The starting design was a 71-residue minibinder modelled against a YmaF family protein from Bacillota. All structures and effects on binding described here came from computational prediction, not from laboratory experiments.

Target sequence: MPENAEEPGPALKQAEELYRIHVHAQTGATSVAAGHVHMHPGVSGAAQGRGASHYHRLWGATTYNDGHFHTYNGQTGPAELLGDGYHTHYFRFDTSYNEGHDHVLAGFVEPVREMPG

Starting design: RRFLLRMRAHDMEIDVYRDDDGTFSVAGVVDGREFYIAANLKTERQARRIAKIAHRMVEKDPDALKPNFNQ

This is the structural model for those sequences.
Amino acid sequence: MPENAEEPGPALKQAEELYRIHVHAQTGATSVAAGHVHMHPGVSGAAQGRGASHYHRLWGATTYNDGHFHTYNGQTGPAELLGDGYHTHYFRFDTSYNEGHDHVLAGFVEPVREMPG
Amino acid sequence: RRFLLRMRAHDMEIDVYRDDDGTFSVAGVVDGREFYIAANLKTERQARRIAKIAHRMVEKDPDALKPNFNQ
Repeated sequence: MPENAEEPGPALKQAEELYRIHVHAQTGATSVAAGHVHMHPGVSGAAQGRGASHYHRLWGATTYNDGHFHTYNGQTGPAELLGDGYHTHYFRFDTSYNEGHDHVLAGFVEPVREMPG
Repeated sequence: RRFLLRMRAHDMEIDVYRDDDGTFSVAGVVDGREFYIAANLKTERQARRIAKIAHRMVEKDPDALKPNFNQ
């Protein structure tokens, strides 16, 4: 590979290392569709990508409401730094299509602290 | 409920409040319907910063965080 990037500094390397070994919890309500909503509590996959551009997979099942549930499988946007050593991620995507409809999940995951080594 | 911060972008109110368990939430309100933007936050500072980010996103795109309220 013709990768010719300069070596990242110690703080950047440490931040990348921290991001690679963490997950985020999340929950929220879906959009209203067909007169109801679902909750979608879950824990993300491990960080993917590098540094501030890393992201997480979000997947699982919603709660059972109105006689059914949906599945979801999407990913977050890049890290959003909060200025206190914590970061979060935005997400927005659709659930599976079930019972003639789907829902939207959107919001931010629970923040995770960067842990110095 | 006591609001620690209330903001508005287009037709969305964005509110920060402390939950009964001592954690903090950021809620959106559209047309009287409330929904989470972020939940289970450890500090008011985190919640306020997320609310400001959310506000900027919704100012640029009114649908960024808006639920799809299908009938």

The binder sat on the target through a strand, a helix and a tail. In its fourth strand, Ile37 made a backbone hydrogen bond with target Phe108, and in the following loop Asn40 hydrogen-bonded to target Glu110. Along the helix, Ile50, Ile53 and Met57 gathered around Phe108, with target Leu82 and Tyr90 on either side. The C-terminal tail ran past target Tyr90 and Arg92 to the loop carrying target Ser31 and Val32.

The first round tested Lys66Ile in the binder's tail, where the lysine's backbone had hydrogen-bonded to target Arg92. The substitution was predicted to make binding much stronger, and the variant became the working design. Ile66 gave up that bond and lay against target Ser31 and Ala106. A branched hydrocarbon probably suited these small residues better than a long, charged side chain did.

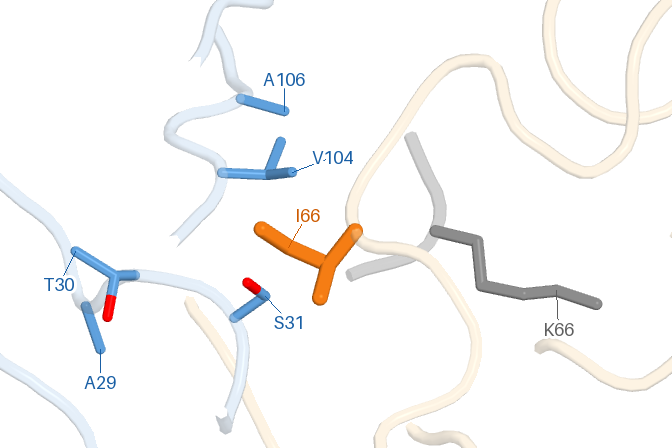
Lys66Ile near target Ser31, Val104 and Ala106, with the old side chain in gray, the new one in orange and target residues in blue. Each close-up shows one of several predicted models, with close polar atoms joined by dashes; the description keeps to bonds found in a majority of the models.

Round two paired Arg49Ala/Lys52Arg in the helix. Arg49 had rested on target Leu82, while Lys52 had no lasting contact. The pair appeared to impair binding in the model and was dropped. Ala49 still reached Leu82 and Arg52 stayed clear, but binder Arg45 lost touch with target Gly83 and Asp84. Shortening residue 49 may have loosened this edge, though neither change was tested alone.

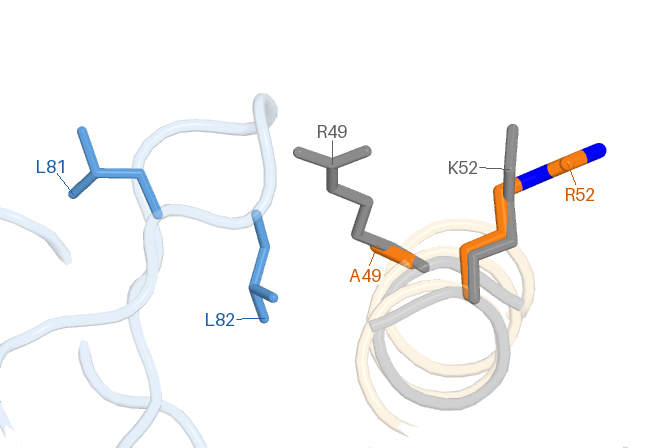
Arg49Ala/Lys52Arg, with target Leu81 and Leu82.

Next came Leu65Ala/Pro67Met in the tail, where Leu65 had touched target Tyr90 and Pro67 had touched target Ser31 and Val104. As a result, predicted affinity decreased, and the pair was set aside. Neither new residue held a contact. Alanine was plausibly too short to reach Tyr90, but the methionine could also have contributed.

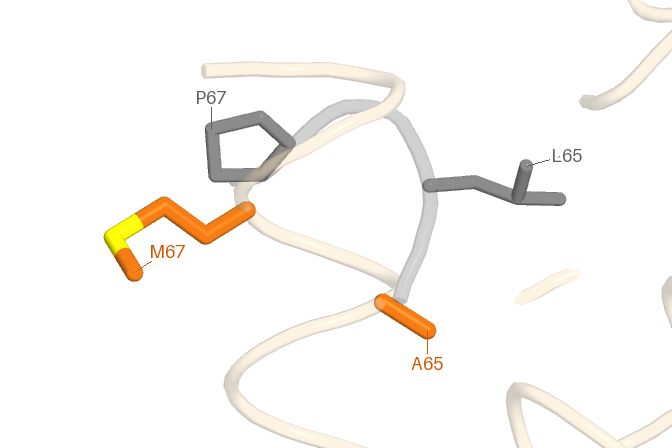
Leu65Ala/Pro67Met, with the earlier binder overlaid on the new pose and no target residue near enough to draw.

Asp11Gly changed a binder loop residue that had no regular contact with the target. It was predicted to make binding weaker and was not kept. The glycine made no contact either, so the interface offered no explanation.

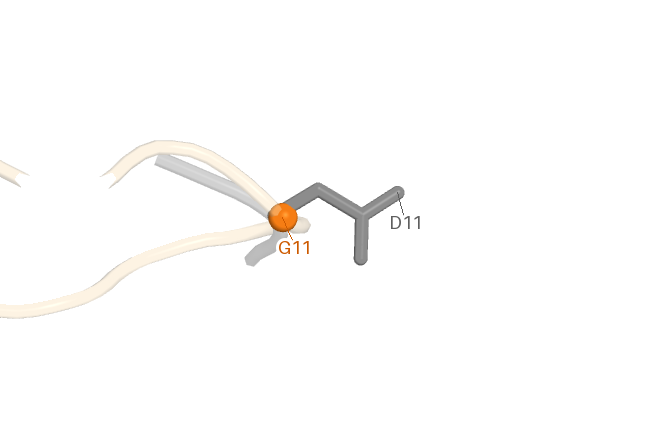
Asp11Gly, with no target residue close enough to show.

Round five tried Pro67Arg, replacing the tail proline that lay against target Ser31 and Val104. The substitution appeared to enhance modelled binding and joined the working design. Arg67 had no stable partner, but neighbouring Ile66 gained contact with target Thr30. Removing proline's backbone constraint may have let the tail settle differently. That alone was no guarantee, since Met67 had fared worse when accompanied by Ala65.

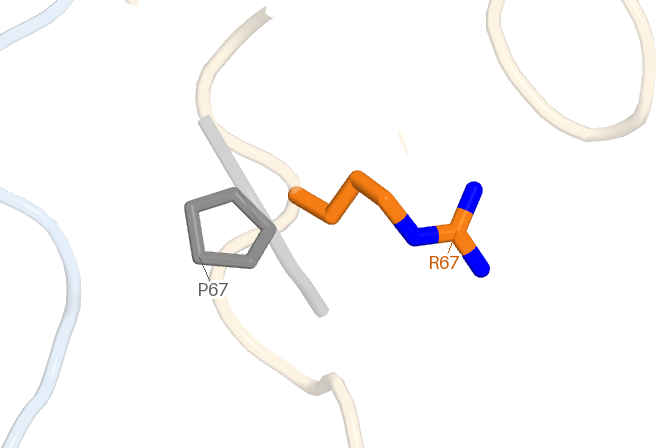
Pro67Arg, with the earlier binder superimposed on the new pose and no target residue within drawing range.

Arg45Glu reversed the charge of a helix residue that had hydrogen-bonded to the backbone of target Gly83. Predicted affinity held about level, and the working design kept its arginine. Glu45 made no persistent contact, which suggested that the bond had contributed little.

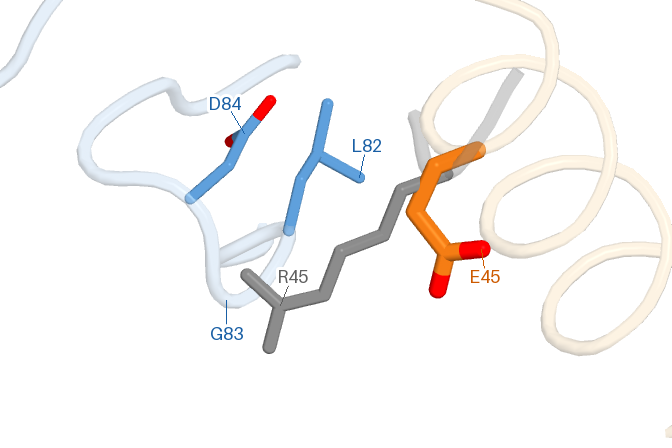
Arg45Glu beside target Leu82, Gly83 and Asp84.

Tyr36Phe removed the hydroxyl from a binder strand residue lying on target Gly28. It was predicted to make binding little different and was not adopted in this round. Phe36 covered Gly28 and also touched target Met39. Glycine leaves its backbone exposed to a flat ring, and either aromatic residue seemed able to provide one.

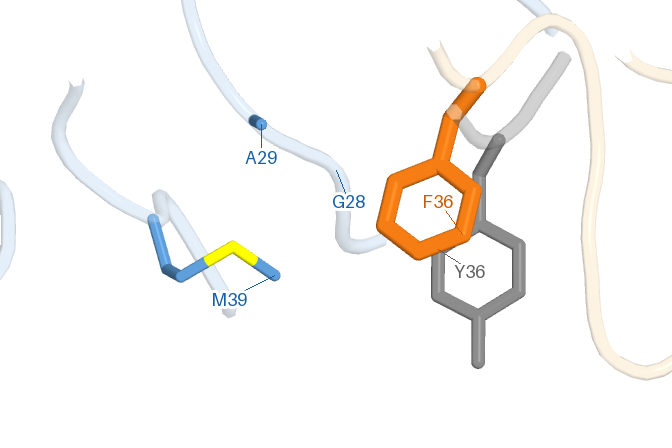
Tyr36Phe with target Gly28, Ala29 and Met39.

Round eight introduced Arg45Trp/Met57Trp into the helix. Arg45 had bonded to target Gly83, and Met57 had touched target Tyr90 and Phe108. Modelled binding appeared essentially unaffected, so neither was retained. Trp45 lay against target Leu82 and Gly83, while Trp57 kept the methionine's partners and added a hydrogen bond to target Glu80. However, binder Gln46 lost its bond to target Asp84, and binder Lys42 left target Tyr86. Gains and losses may have cancelled.

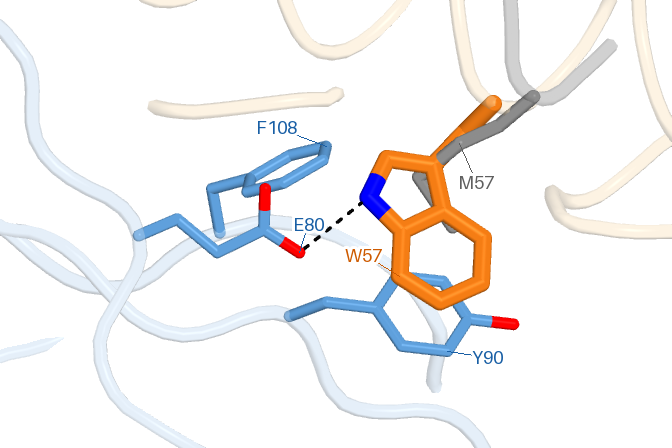
Met57Trp among target Glu80, Tyr90 and Phe108.

Met7Leu/Ala39Val altered a methionine in the binder's first strand, which had no steady contact, and a loop alanine that only grazed target Glu110. Predicted affinity stayed about the same, and the working design was unchanged. Leu7 remained out of contact and Val39 merely brushed target Thr27, so both positions seemed peripheral.

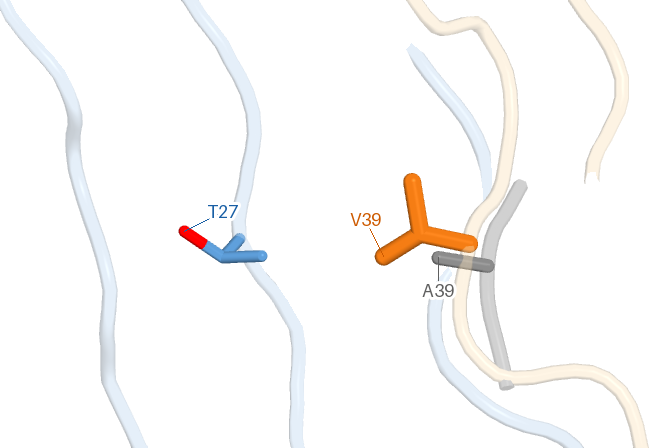
Ala39Val next to target Thr27.

Round ten combined Gln46Val/Ile66Thr. In the helix, Gln46 had hydrogen-bonded to target Asp84 and touched target Pro111, while in the tail Ile66 had lain on target Thr30 and Ser31. The pair was predicted to make binding far weaker and was discarded. The model could no longer place the binder with confidence, so new contacts could not be read. Valine's side chain cannot hydrogen-bond, and threonine is smaller and more polar than isoleucine, so either change or both could have been responsible.

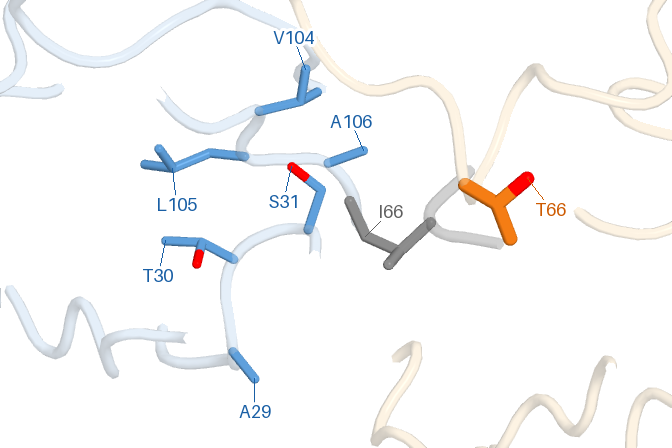
Ile66Thr, with the variant laid onto the earlier pose near target Thr30, Ser31, Val104 and Ala106.

Arg45Lys kept the positive charge on the helix residue that had bonded to target Gly83. It appeared to leave modelled binding about where it was and was not taken forward. Lys45 scarcely reached Gly83. Together with the glutamate and tryptophan results, this suggested a tolerant position at the rim of the interface.

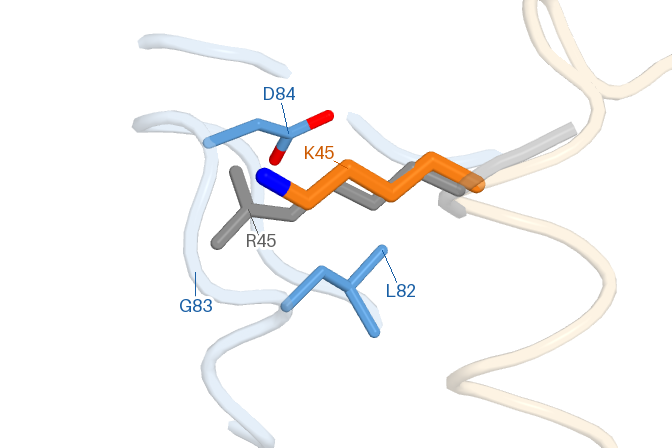
Arg45Lys alongside target Leu82, Gly83 and Asp84.

Ile66Lys restored the original tail residue in place of the isoleucine touching target Thr30 and Ser31. Predicted affinity fell, and the isoleucine stayed. Lys66 recovered its backbone bond to target Arg92 but lost the contacts with Thr30 and Ser31. This supported the inference from the first round, now with Arg67 present, that close nonpolar packing was worth more here than that bond.

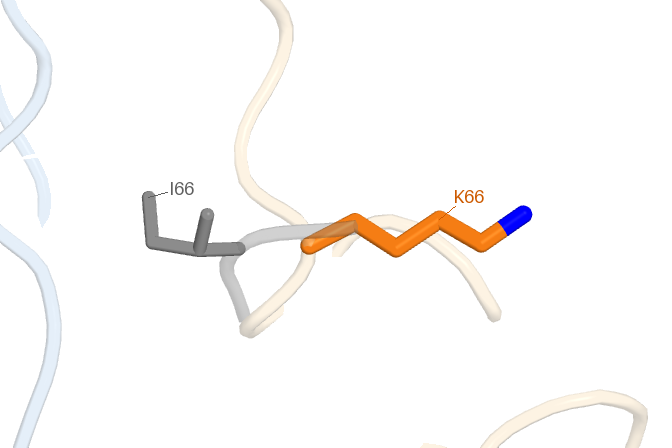
Ile66Lys, with the earlier binder overlaid on the new pose and no target residue near enough to appear.

Leu65Asn put a polar side chain of similar size where the tail leucine had touched target Tyr90 and Ala106. It was predicted to make binding weaker and was not carried forward. Asn65 instead lay against target Arg92 and bonded to it through its backbone, while binder Asp63 lost its own bond to Arg92. An amide was probably a poor substitute for hydrocarbon against the tyrosine ring, in keeping with the earlier Ala65 variant.

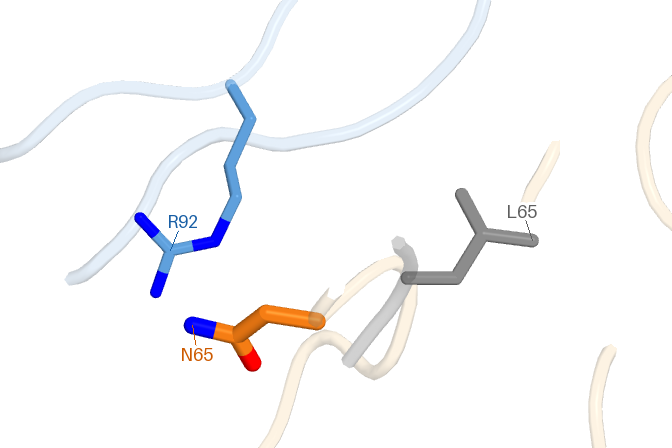
Leu65Asn near target Arg92, with the earlier binder superimposed on the new pose.

Round fourteen modelled Tyr36Phe/Leu65Phe, changing the strand residue on target Gly28 and the tail residue on target Tyr90 and Ala106. Together they appeared to enhance predicted binding, and both entered the working design. Phe36 spanned target Thr27, Gly28 and Gly107. Phe65 touched target Tyr90, Gly107 and Phe108, while binder Met57 lost contact with Phe108. Since Tyr36Phe alone had been neutral, the likelier source of the gain was Phe65 fitting among the target's aromatic rings, although the two substitutions may have cooperated.

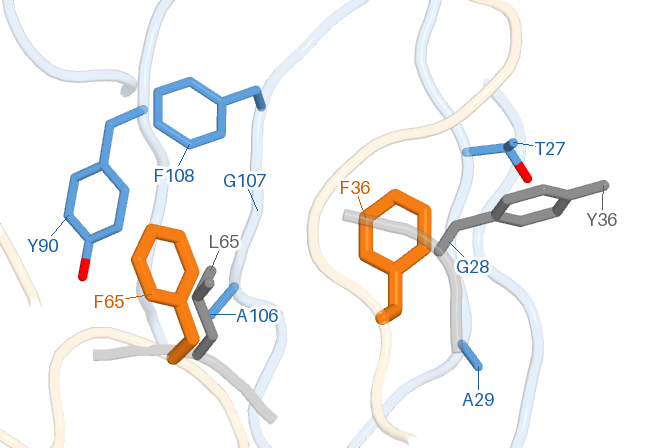
Tyr36Phe/Leu65Phe with target Thr27, Gly28, Tyr90, Gly107 and Phe108.

Ile53Asp placed a carboxylate in the helix where isoleucine had lain against target Glu80 and Phe108. Predicted affinity dropped sharply, and the substitution was rejected. No reliable binding arrangement emerged. Aspartate would probably have been costly to bury against Phe108, and Glu80 may also have repelled it.

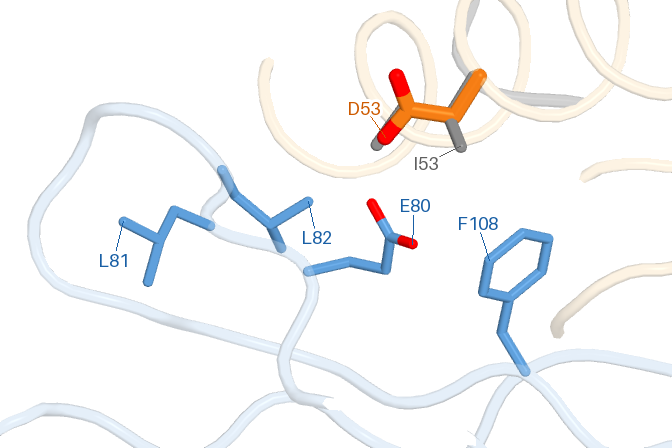
Ile53Asp, with the variant laid onto the earlier pose beside target Glu80, Leu82 and Phe108.

Ala54Phe enlarged the adjacent helix residue, which had only just reached target Phe108. It was predicted to make binding weaker, so the alanine remained. Phe54 did contact target Tyr90 and Phe108, but binder Gln46, Asp63 and Ala64 lost their hydrogen bonds to target Asp84, Arg92 and Tyr90, respectively. The extra ring seemed to crowd an occupied space and displace other parts of the binder.

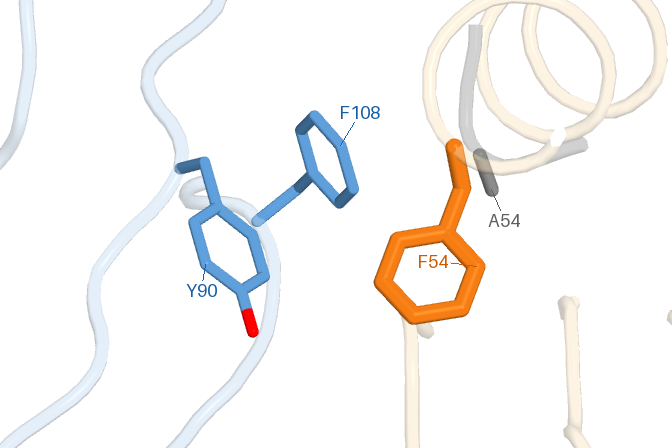
Ala54Phe with target Tyr90 and Phe108.

Asn40His changed the binder loop residue that had touched and hydrogen-bonded to target Glu110. The substitution appeared to impair modelled binding and was left out. His40 preserved both interactions, while in the tail Phe65 gained target Ala106 and Ile66 lost target Val104. These small shifts did not clearly explain the decline.

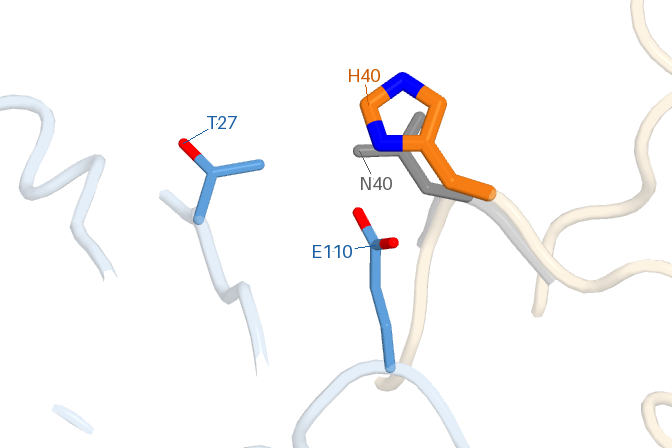
Asn40His near target Thr27 and Glu110.

Ala39Leu lengthened the binder loop residue that had skimmed target Glu110. Predicted affinity was roughly unchanged, and the substitution was not adopted. Leu39 settled against target Thr27, but binder Phe36 lost Thr27 and Gly107 and picked up target Ala29. As in the Val39 variant, added bulk brought no benefit, here perhaps because it mainly traded one contact for another.

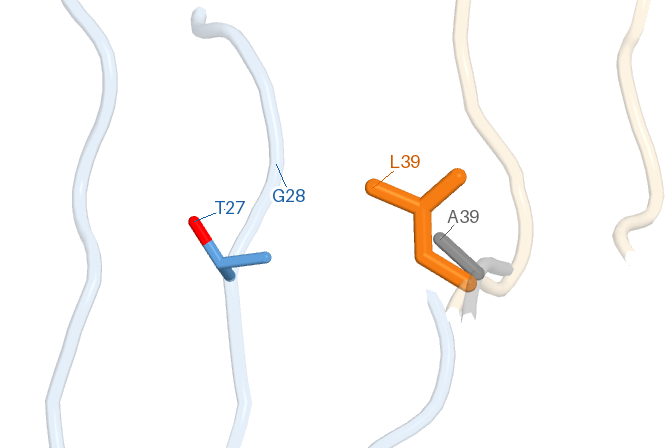
Ala39Leu beside target Thr27 and Gly28.

The best design overall was therefore the one from round fourteen, carrying Tyr36Phe/Leu65Phe/Lys66Ile/Pro67Arg. It was predicted to bind far better than the starting design, with a confidently modelled interface.

Final design: RRFLLRMRAHDMEIDVYRDDDGTFSVAGVVDGREFFIAANLKTERQARRIAKIAHRMVEKDPDAFIRNFNQ

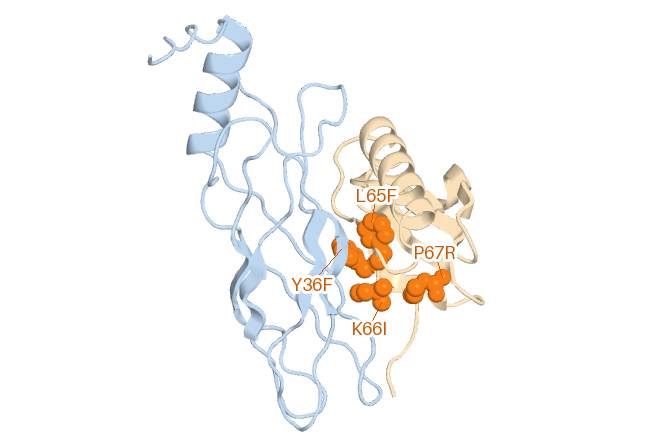
The whole final complex, with the target in pale blue, the binder in pale orange and side chains that differ from the start as orange spheres.

For this target, the predictions favored nonpolar coverage of its Phe108 and Tyr90, supplied by binder Ile37, Ile50, Ile53, Met57 and an aromatic residue at 65. They favored isoleucine at binder position 66, against target Thr30, Ser31 and Val104, and arginine over proline at 67. Either aromatic tried at binder position 36 served over target Gly28, whereas 54 did better small, and 39 and 45 were tolerant.

Around this core, the favored design kept backbone hydrogen bonds from binder Ile37, Asp63, Ala64 and Asn70 to target Phe108, Arg92, Tyr90 and Val32, respectively. It also kept Asn40 bonded to target Glu110 and Gln46 to target Asp84, although Gln46 was never changed alone. The predictions argued against an acidic residue at binder position 53, a small or polar one at 65, lysine at 66, histidine at 40, and bulk that added contacts at the cost of the surrounding hydrogen bonds.